Shaping a nanobody against an Arsenophonus transcriptional regulator

The surface this nanobody covers is a largely nonpolar patch on neighbouring helices, bordered by lysines and by loops with exposed backbone. It belongs to a helix-turn-helix transcriptional regulator from Arsenophonus. All the structures and binding effects here are predicted by computer, not measured at the bench.

Here is the target: MNFKNSNNEQYKVTNDLELMPKLSPRELQILKMHCAGFTRCDIALKLNISVRTVDTHLINATKKYELDTFSQLKSMFIFKFLNVNRGLN

And here is the starting nanobody: QVQLVESGGALVQPGGSLRLSCAASGFTSGAILMRWYRQAPGKEREWVAGIWTLYGLTSYEDSVKGRFTISRDDARNTVYLQMNSLKPEDTAVYYCAALRLSVFSPTFTYLYWGQGTQVTVSS

Predicted structure:
């Protein structure tokens, strides 16, 4: 990533699937929305799916990383996201 | 349009203090990780501090720990960097940056930059 431009241009930081490569795009989208503070109900409404379907995606995502709880998966993503591009080279 | 505008850079004596501000506009909903970076002449831009207030998380580069404090005023959508006990090696252009956890792009996170504010620590 090159940061020589001083014109407030936006740069892609990462392909977020590279942070969480085992997830489907849908699972990642739901995880990101949850990490952004959306409730399960808000996610369901926004994506036009049921709350049960949201929960199924989160359960499947958690299982793909062989974790016991969704809270552990969420913590893993938060840690990875906090550290993305700190060393801008 | 996302915009970040830094202010507060000045010339100060060693041991002095400054507070930098970064006003953010054009953000919709979503979690935002706000960061300060700095770049001295002839050097690479380096990360200084970050804040993600949604989770109560702050972090600092080792050389500024205990001297710099990052904070946010949610009502004003503004991030501050309080710099105390300033040293000549803190001289740099300081940049505000934001990483936006976007629900519009399920697979990408975007980094946004301000234009920078000059801090000079000299006797």
């Amino acid at each position: 990533m090159n940061f020589k431009n001083s014109n407030n241009e936006q740069y892609k930081v990462t392909n977020d699937l590279e942070l969480m490569p085992k997830l489907s795009p849908r699972e990642l989208q739901i995880l990101k929305m949850h990490c952004a503070g959306f409730t399960r109900c808000d996610i369901a409404l926004k994506l036009n799916i049921s709350v049960r379907t949201v929960d199924t995606h989160l359960i499947n995502a958690t299982k793909k990383y062989e974790l016991d709880t969704f809270s552990q998966l969420k913590s893993m993503f938060i840690f990875k996201f906090l550290n993305v591009n700190r060393g801008l080279n | 349009q996302v915009q970040l505008v830094e202010s507060g850079g000045a010339l100060v004596q060693p041991g002095g203090s400054l507070r930098l501000s970064c006003a953010a506009s054009g953000f919709t909903s979503g979690a935002i990780l706000m960061r300060w970076y700095r770049q001295a002449p002839g050097k690479e831009r380096e990360w200084v501090a970050g804040i993600w207030t949604l989770y109560g998380l702050t972090s600092y580069e080792d050389s500024v720990k205990g001297r710099f404090t990052i904070s946010r005023d949610d009502a004003r959508n503004t991030v501050y960097l309080q710099m105390n006990s300033l040293k000549p090696e803190d001289t740099a252009v300081y940049y505000c940056a934001a990483l936006r956890l976007s629900v519009f792009s399920p697979t990408f996170t975007y980094l946004y930059w301000g234009q920078g504010t000059q801090v000079t620590v000299s006797s």

Numbering runs sequentially along each chain, without an antibody scheme. At the start, the binder's L33, W52 and L101 gather around target F81, while its Y55 lies against target C35, K74 and I78. Binder R35 reaches the backbone of target L82 and V84, and the far end of CDR3 runs alongside target residues 10 to 17. We build each variant on the best design so far and judge it against that design.

We begin with W52I+T109R, and the modelled interaction gets stronger. In CDR2, tryptophan 52 rests on target I78 and F81, whereas the smaller isoleucine meets F81 and L82. In CDR3, position 109 gives up its hydrogen bonds to target V13, T14 and D16, and the arginine only grazes that stretch. Binder S59 also settles against target L82. A better fit on the helix may outweigh the lost bonds, though we cannot credit either mutation alone. Both carry forward.

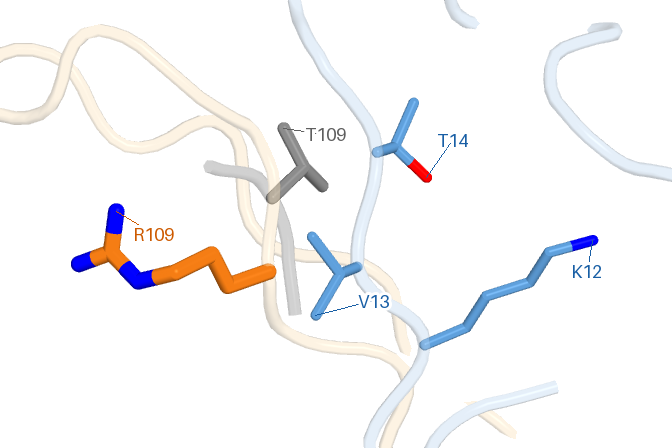
T109R near target K12, V13 and T14, with the old binder laid onto the new pose, the old side chain gray, the new one orange and target residues blue. Here and below, any dashes link polar atoms that lie close in one sampled model; some don't hold up in repeat predictions, and the text doesn't count them.

With V103D+F108L, both in CDR3, the modelled interaction stays about the same. Aspartate loses the valine's packing on target K32 and M33, while position 108 is only loosely engaged with either side chain. The contacts do not explain why that loss costs so little. We keep neither mutation.

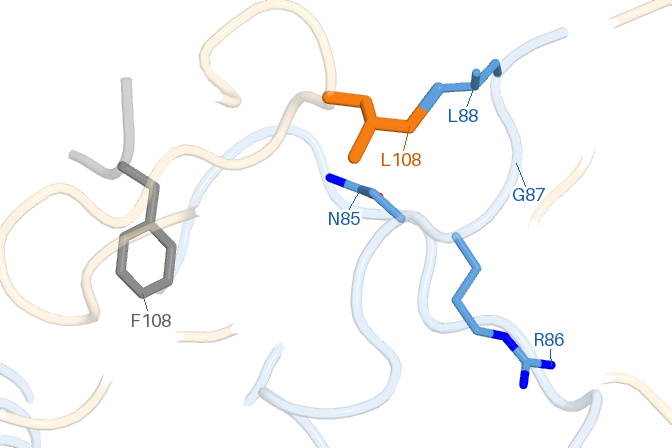
F108L near target N85, R86 and L88, with the old binder overlaid on the new pose.

R35H+F108M makes the modelled interaction much weaker. The CDR1 arginine normally hydrogen-bonds to the backbone of target L82, V84 and N85 and lies against R86. Histidine probably cannot reach as far, but this variant has no reliable predicted arrangement to inspect, and the methionine may contribute.

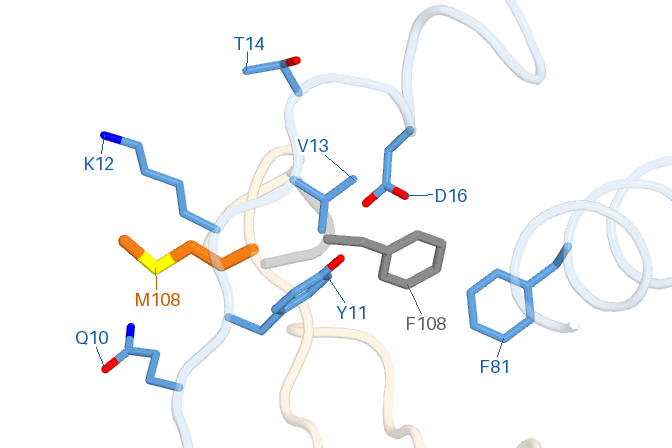
F108M, shown with target K12, T14, D16 and F81.

Next comes Y55F+F108E, where the modelled interaction weakens sharply. Removing the hydroxyl from Y55 in CDR2 removes its hydrogen bond to the backbone of target C35. The ring touches C35 and I78 but leaves K74. Glutamate 108 finds no lasting partner, so either the missing bond or the added charge could be responsible.

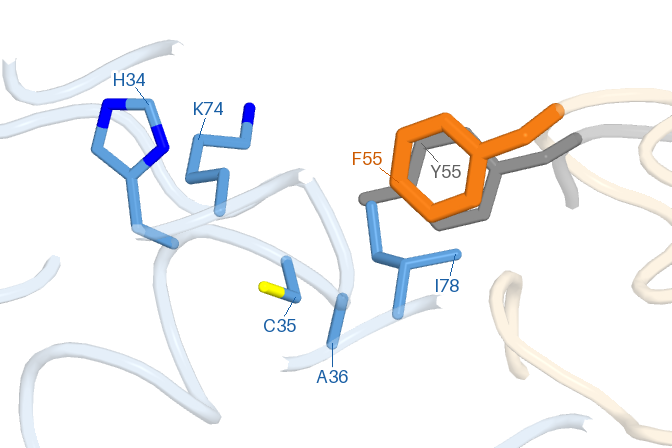
Y55F beside target C35, K74 and I78.

For R35V+L57V, the modelled interaction is far weaker, and the binder cannot be placed with confidence. L57 in CDR2 only brushes target I78 and L82 to begin with. Suspicion therefore falls on position 35, where a valine side chain has no way to replace the arginine's hydrogen bonds.

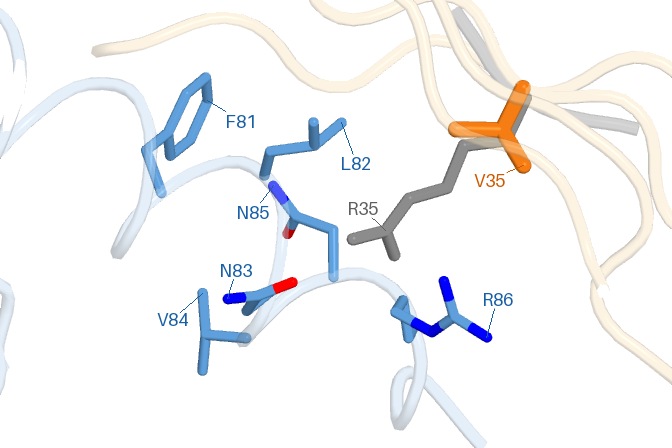
R35V with target L82, V84, N85 and R86.

Y55I+Y110W greatly weakens the modelled interaction. Isoleucine 55 loses the bond to target C35 and scarcely reaches I78. In CDR3, the new tryptophan packs against target Q10, and binder P106 gains a backbone bond to target D16. These peripheral gains apparently cannot make up for the tyrosine.

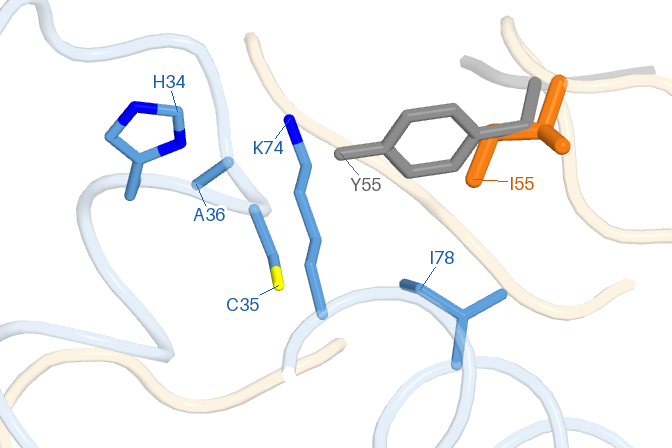
Y55I next to target C35, K74 and I78.

When we make L101D+Y112F in CDR3, the modelled interaction again gets much weaker. L101 normally nestles among target K32, C35, F77 and F81, while Y112 rests on target E9. No dependable pose emerges for the variant. The likely problem is the cost of stripping water from a charged aspartate to bury it against aromatic rings.

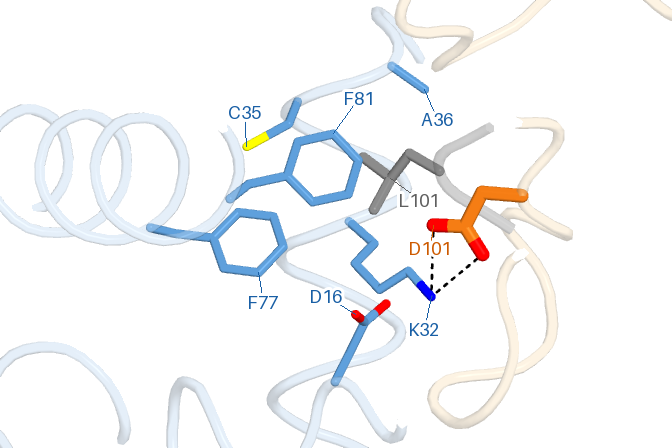
L101D among target K32, C35, F77 and F81.

Now take A31L+I52L, which strengthens the modelled interaction. In CDR1, alanine 31 hardly reaches the target, whereas leucine extends onto target F81. At position 52, leucine keeps F81 and lets go of L82. Fuller nonpolar cover of the F81 ring is a plausible reason, although the two effects are not separated. Both leucines join the best design so far.

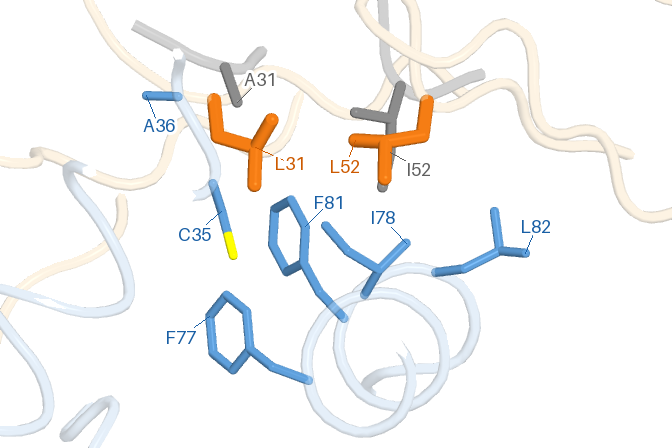
A31L and I52L with target C35, A36, F81 and L82.

Y55L+S59T leaves the modelled interaction far weaker. Leucine 55 holds on to target I78 but loses K74 and the hydrogen bond to C35. Position 59, also in CDR2, touches target L82 as either serine or threonine. This suggests that hydrophobic bulk alone is not enough at 55.

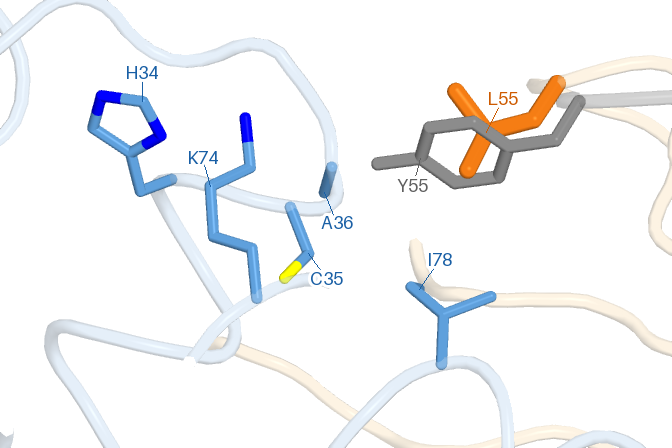
Y55L alongside target C35, K74 and I78.

After V103Q+R109S, the modelled interaction is essentially unchanged. In the best design so far, R109 has come to lie on target T14, with a salt bridge to D16 and a hydrogen bond to N85. Serine offers just a hydrogen bond to D16, so the salt bridge seems dispensable. Glutamine 103 retains the packing on target M33 and F38. Neither mutation is kept.

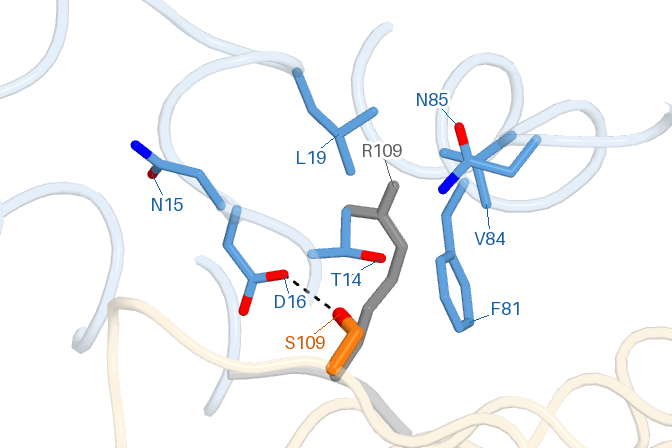
R109S near target T14, D16 and N85.

With L31W+Y112S, the modelled interaction gets weaker. Tryptophan 31 spreads beyond target F81 onto C35, A36, F77 and I78, while position 112 stays marginal. But the pose shifts: despite new CDR3 backbone bonds, binder L54 leaves target A36 and binder R109 loses its salt bridge. The large ring may be winning its contacts by displacing the rest of the binder.

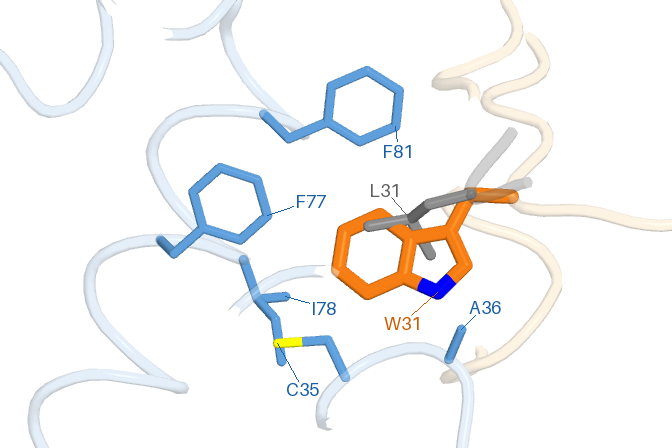
L31W with target C35, A36, F77, I78 and F81.

S59Y+R109Q holds the modelled interaction about level. Tyrosine 59 adds a hydrogen bond to the backbone of target L82. Glutamine 109 trades the salt bridge for a hydrogen bond to target D16 and pairs its backbone with V13 and T14. The interface looks richer, so the contacts do not account for the outcome, and the best design so far stands.

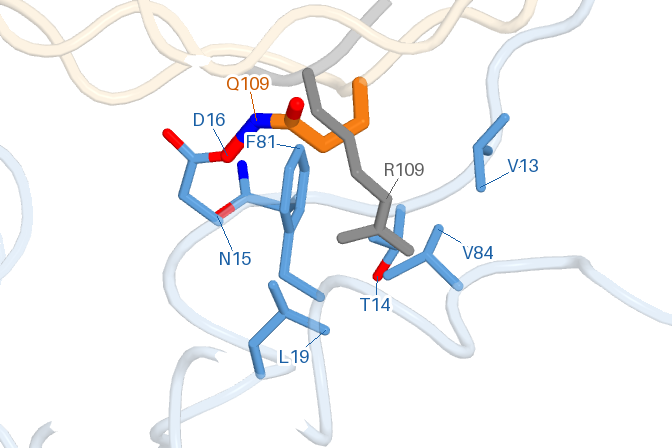
R109Q beside target V13, T14 and D16.

Turning to Y55K+S59F, we find a much weaker modelled interaction. Lysine 55 gives up the tyrosine's packing and hydrogen bond and brings a positive charge close to target K74. Phenylalanine 59 still rests on target L82. Charge repulsion probably adds to the cost of losing the tyrosine.

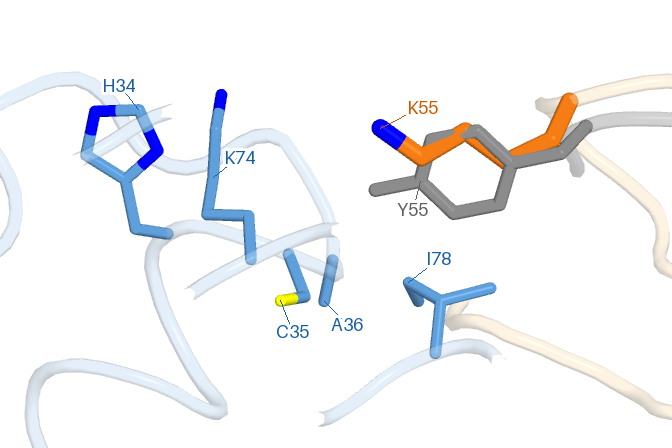
Y55K with target C35, K74 and I78.

V103Y+Y112K makes little difference to the modelled interaction. Tyrosine 103 keeps the valine's contacts with target K32, M33 and F38, adds A36, and bonds through its backbone to Q29. Lysine 112 forms a salt bridge with target E9, where the old tyrosine only skimmed Q10. Salt bridges at an edge often gain little because water competes for the charges, which may apply here. We set this pair aside.

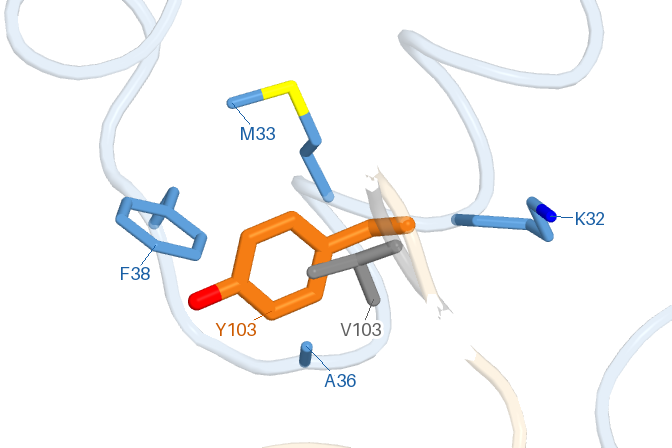
V103Y against target K32, M33, A36 and F38.

Under L31E+R35M, the modelled interaction becomes far weaker, with no trustworthy placement of the binder. Glutamate puts a charge where leucine covered target F81. Methionine is long, but lacks the arginine's hydrogen-bond donors for the target backbone. Either change could do the damage.

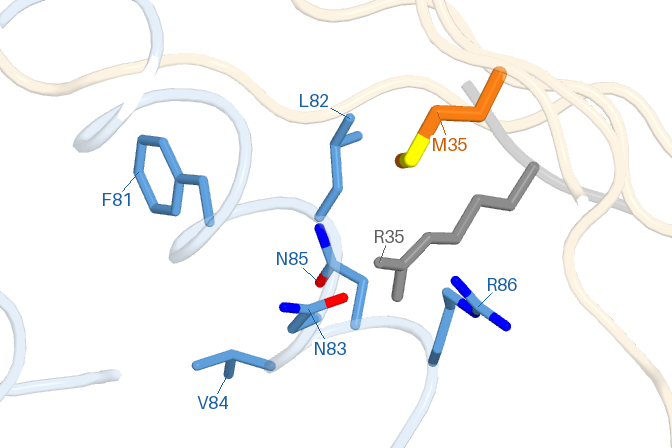
R35M near target L82, V84, N85 and R86.

L31T+V103I weakens the modelled interaction. Threonine 31 still touches target F81 and adds a hydrogen bond to the backbone of C35, while isoleucine 103 meets the same residues as valine. The contacts offer no clear explanation, though a small polar side chain may cover F81 less well than leucine.

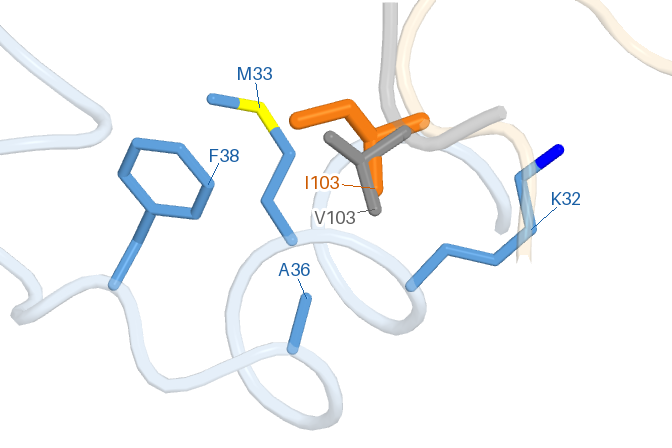
V103I beside target K32, M33 and F38.

With V103Y+R109G, the modelled interaction gets stronger. The tyrosine again adds target A36 and a backbone bond to Q29, while glycine gives up the arginine's contacts with target T14, D16 and N85. Binder F108 now packs against target L19, and binder L31 gains target C35 and A36. Since V103Y brought no gain alongside Y112K, glycine's flexibility may help CDR3 settle, perhaps in concert with the tyrosine. We keep both.

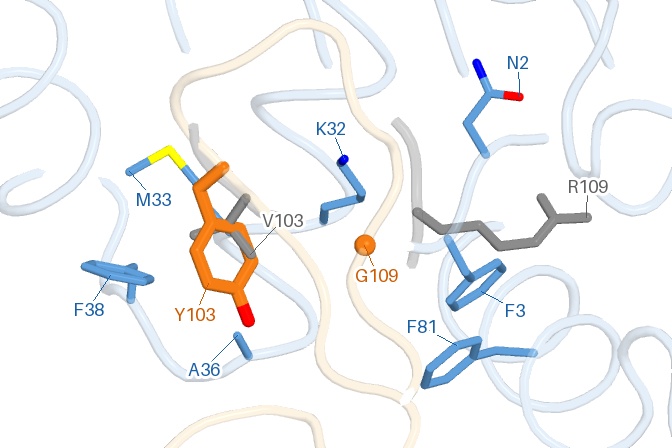
R109G and V103Y with target F3, K32, M33, A36, F38 and F81.

R35Y+F108Q gives a far weaker modelled interaction. Tyrosine 35 leans on target N85 without the arginine's bonds to the backbone of L82 and V84. F108 is by now seated among target L19, K32, F77 and F81, and glutamine abandons that site for a glancing touch on V13. Both losses probably matter.

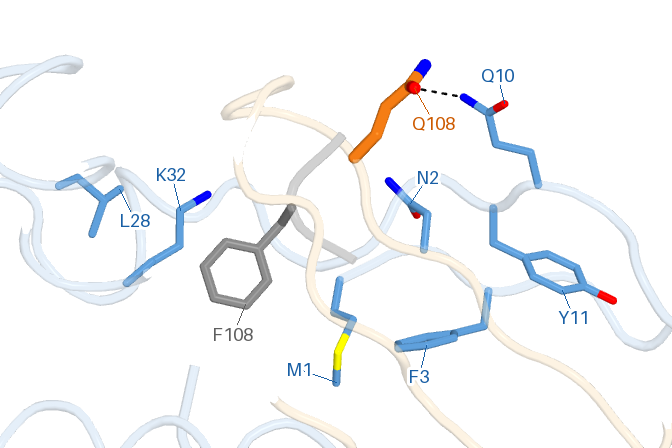
F108Q with target F3, Y11, L28 and K32.

The best design overall is therefore A31L+W52L+V103Y+T109G relative to the start. Its modelled interaction is far stronger than the starting one, and its interface is predicted with confidence.

Its sequence is: QVQLVESGGALVQPGGSLRLSCAASGFTSGLILMRWYRQAPGKEREWVAGILTLYGLTSYEDSVKGRFTISRDDARNTVYLQMNSLKPEDTAVYYCAALRLSYFSPTFGYLYWGQGTQVTVSS

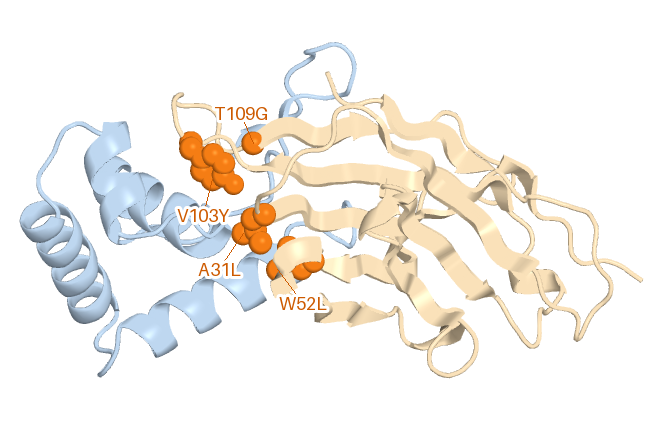
The whole final complex, with the target pale blue, the binder pale orange and the side chains that differ from the start as orange spheres.

So what does this target want from a binder? The predictions favor medium-sized nonpolar side chains around target F81, supplied by binder leucines 31, 33, 52, 99 and 101 and joined by F108 once CDR3 settles there. They also favor two polar anchors on the target's backbone: arginine at 35, reaching target L82 and V84, and tyrosine at 55, bonding to target C35 while lying on K74 and I78. Every variant that replaces either anchor has a much weaker modelled interaction, although each carries a second mutation.

In CDR3, the predictions favor tyrosine at 103, over target M33 and F38, together with glycine at 109, though both positions tolerate other residues. They argue against acidic side chains at 31 or 101, a positive charge beside target K74, and a ring as large as tryptophan at 31. Extra contacts at the rim bring no dependable predicted gain, so the favored binder covers the nonpolar patch snugly and keeps both anchors in place.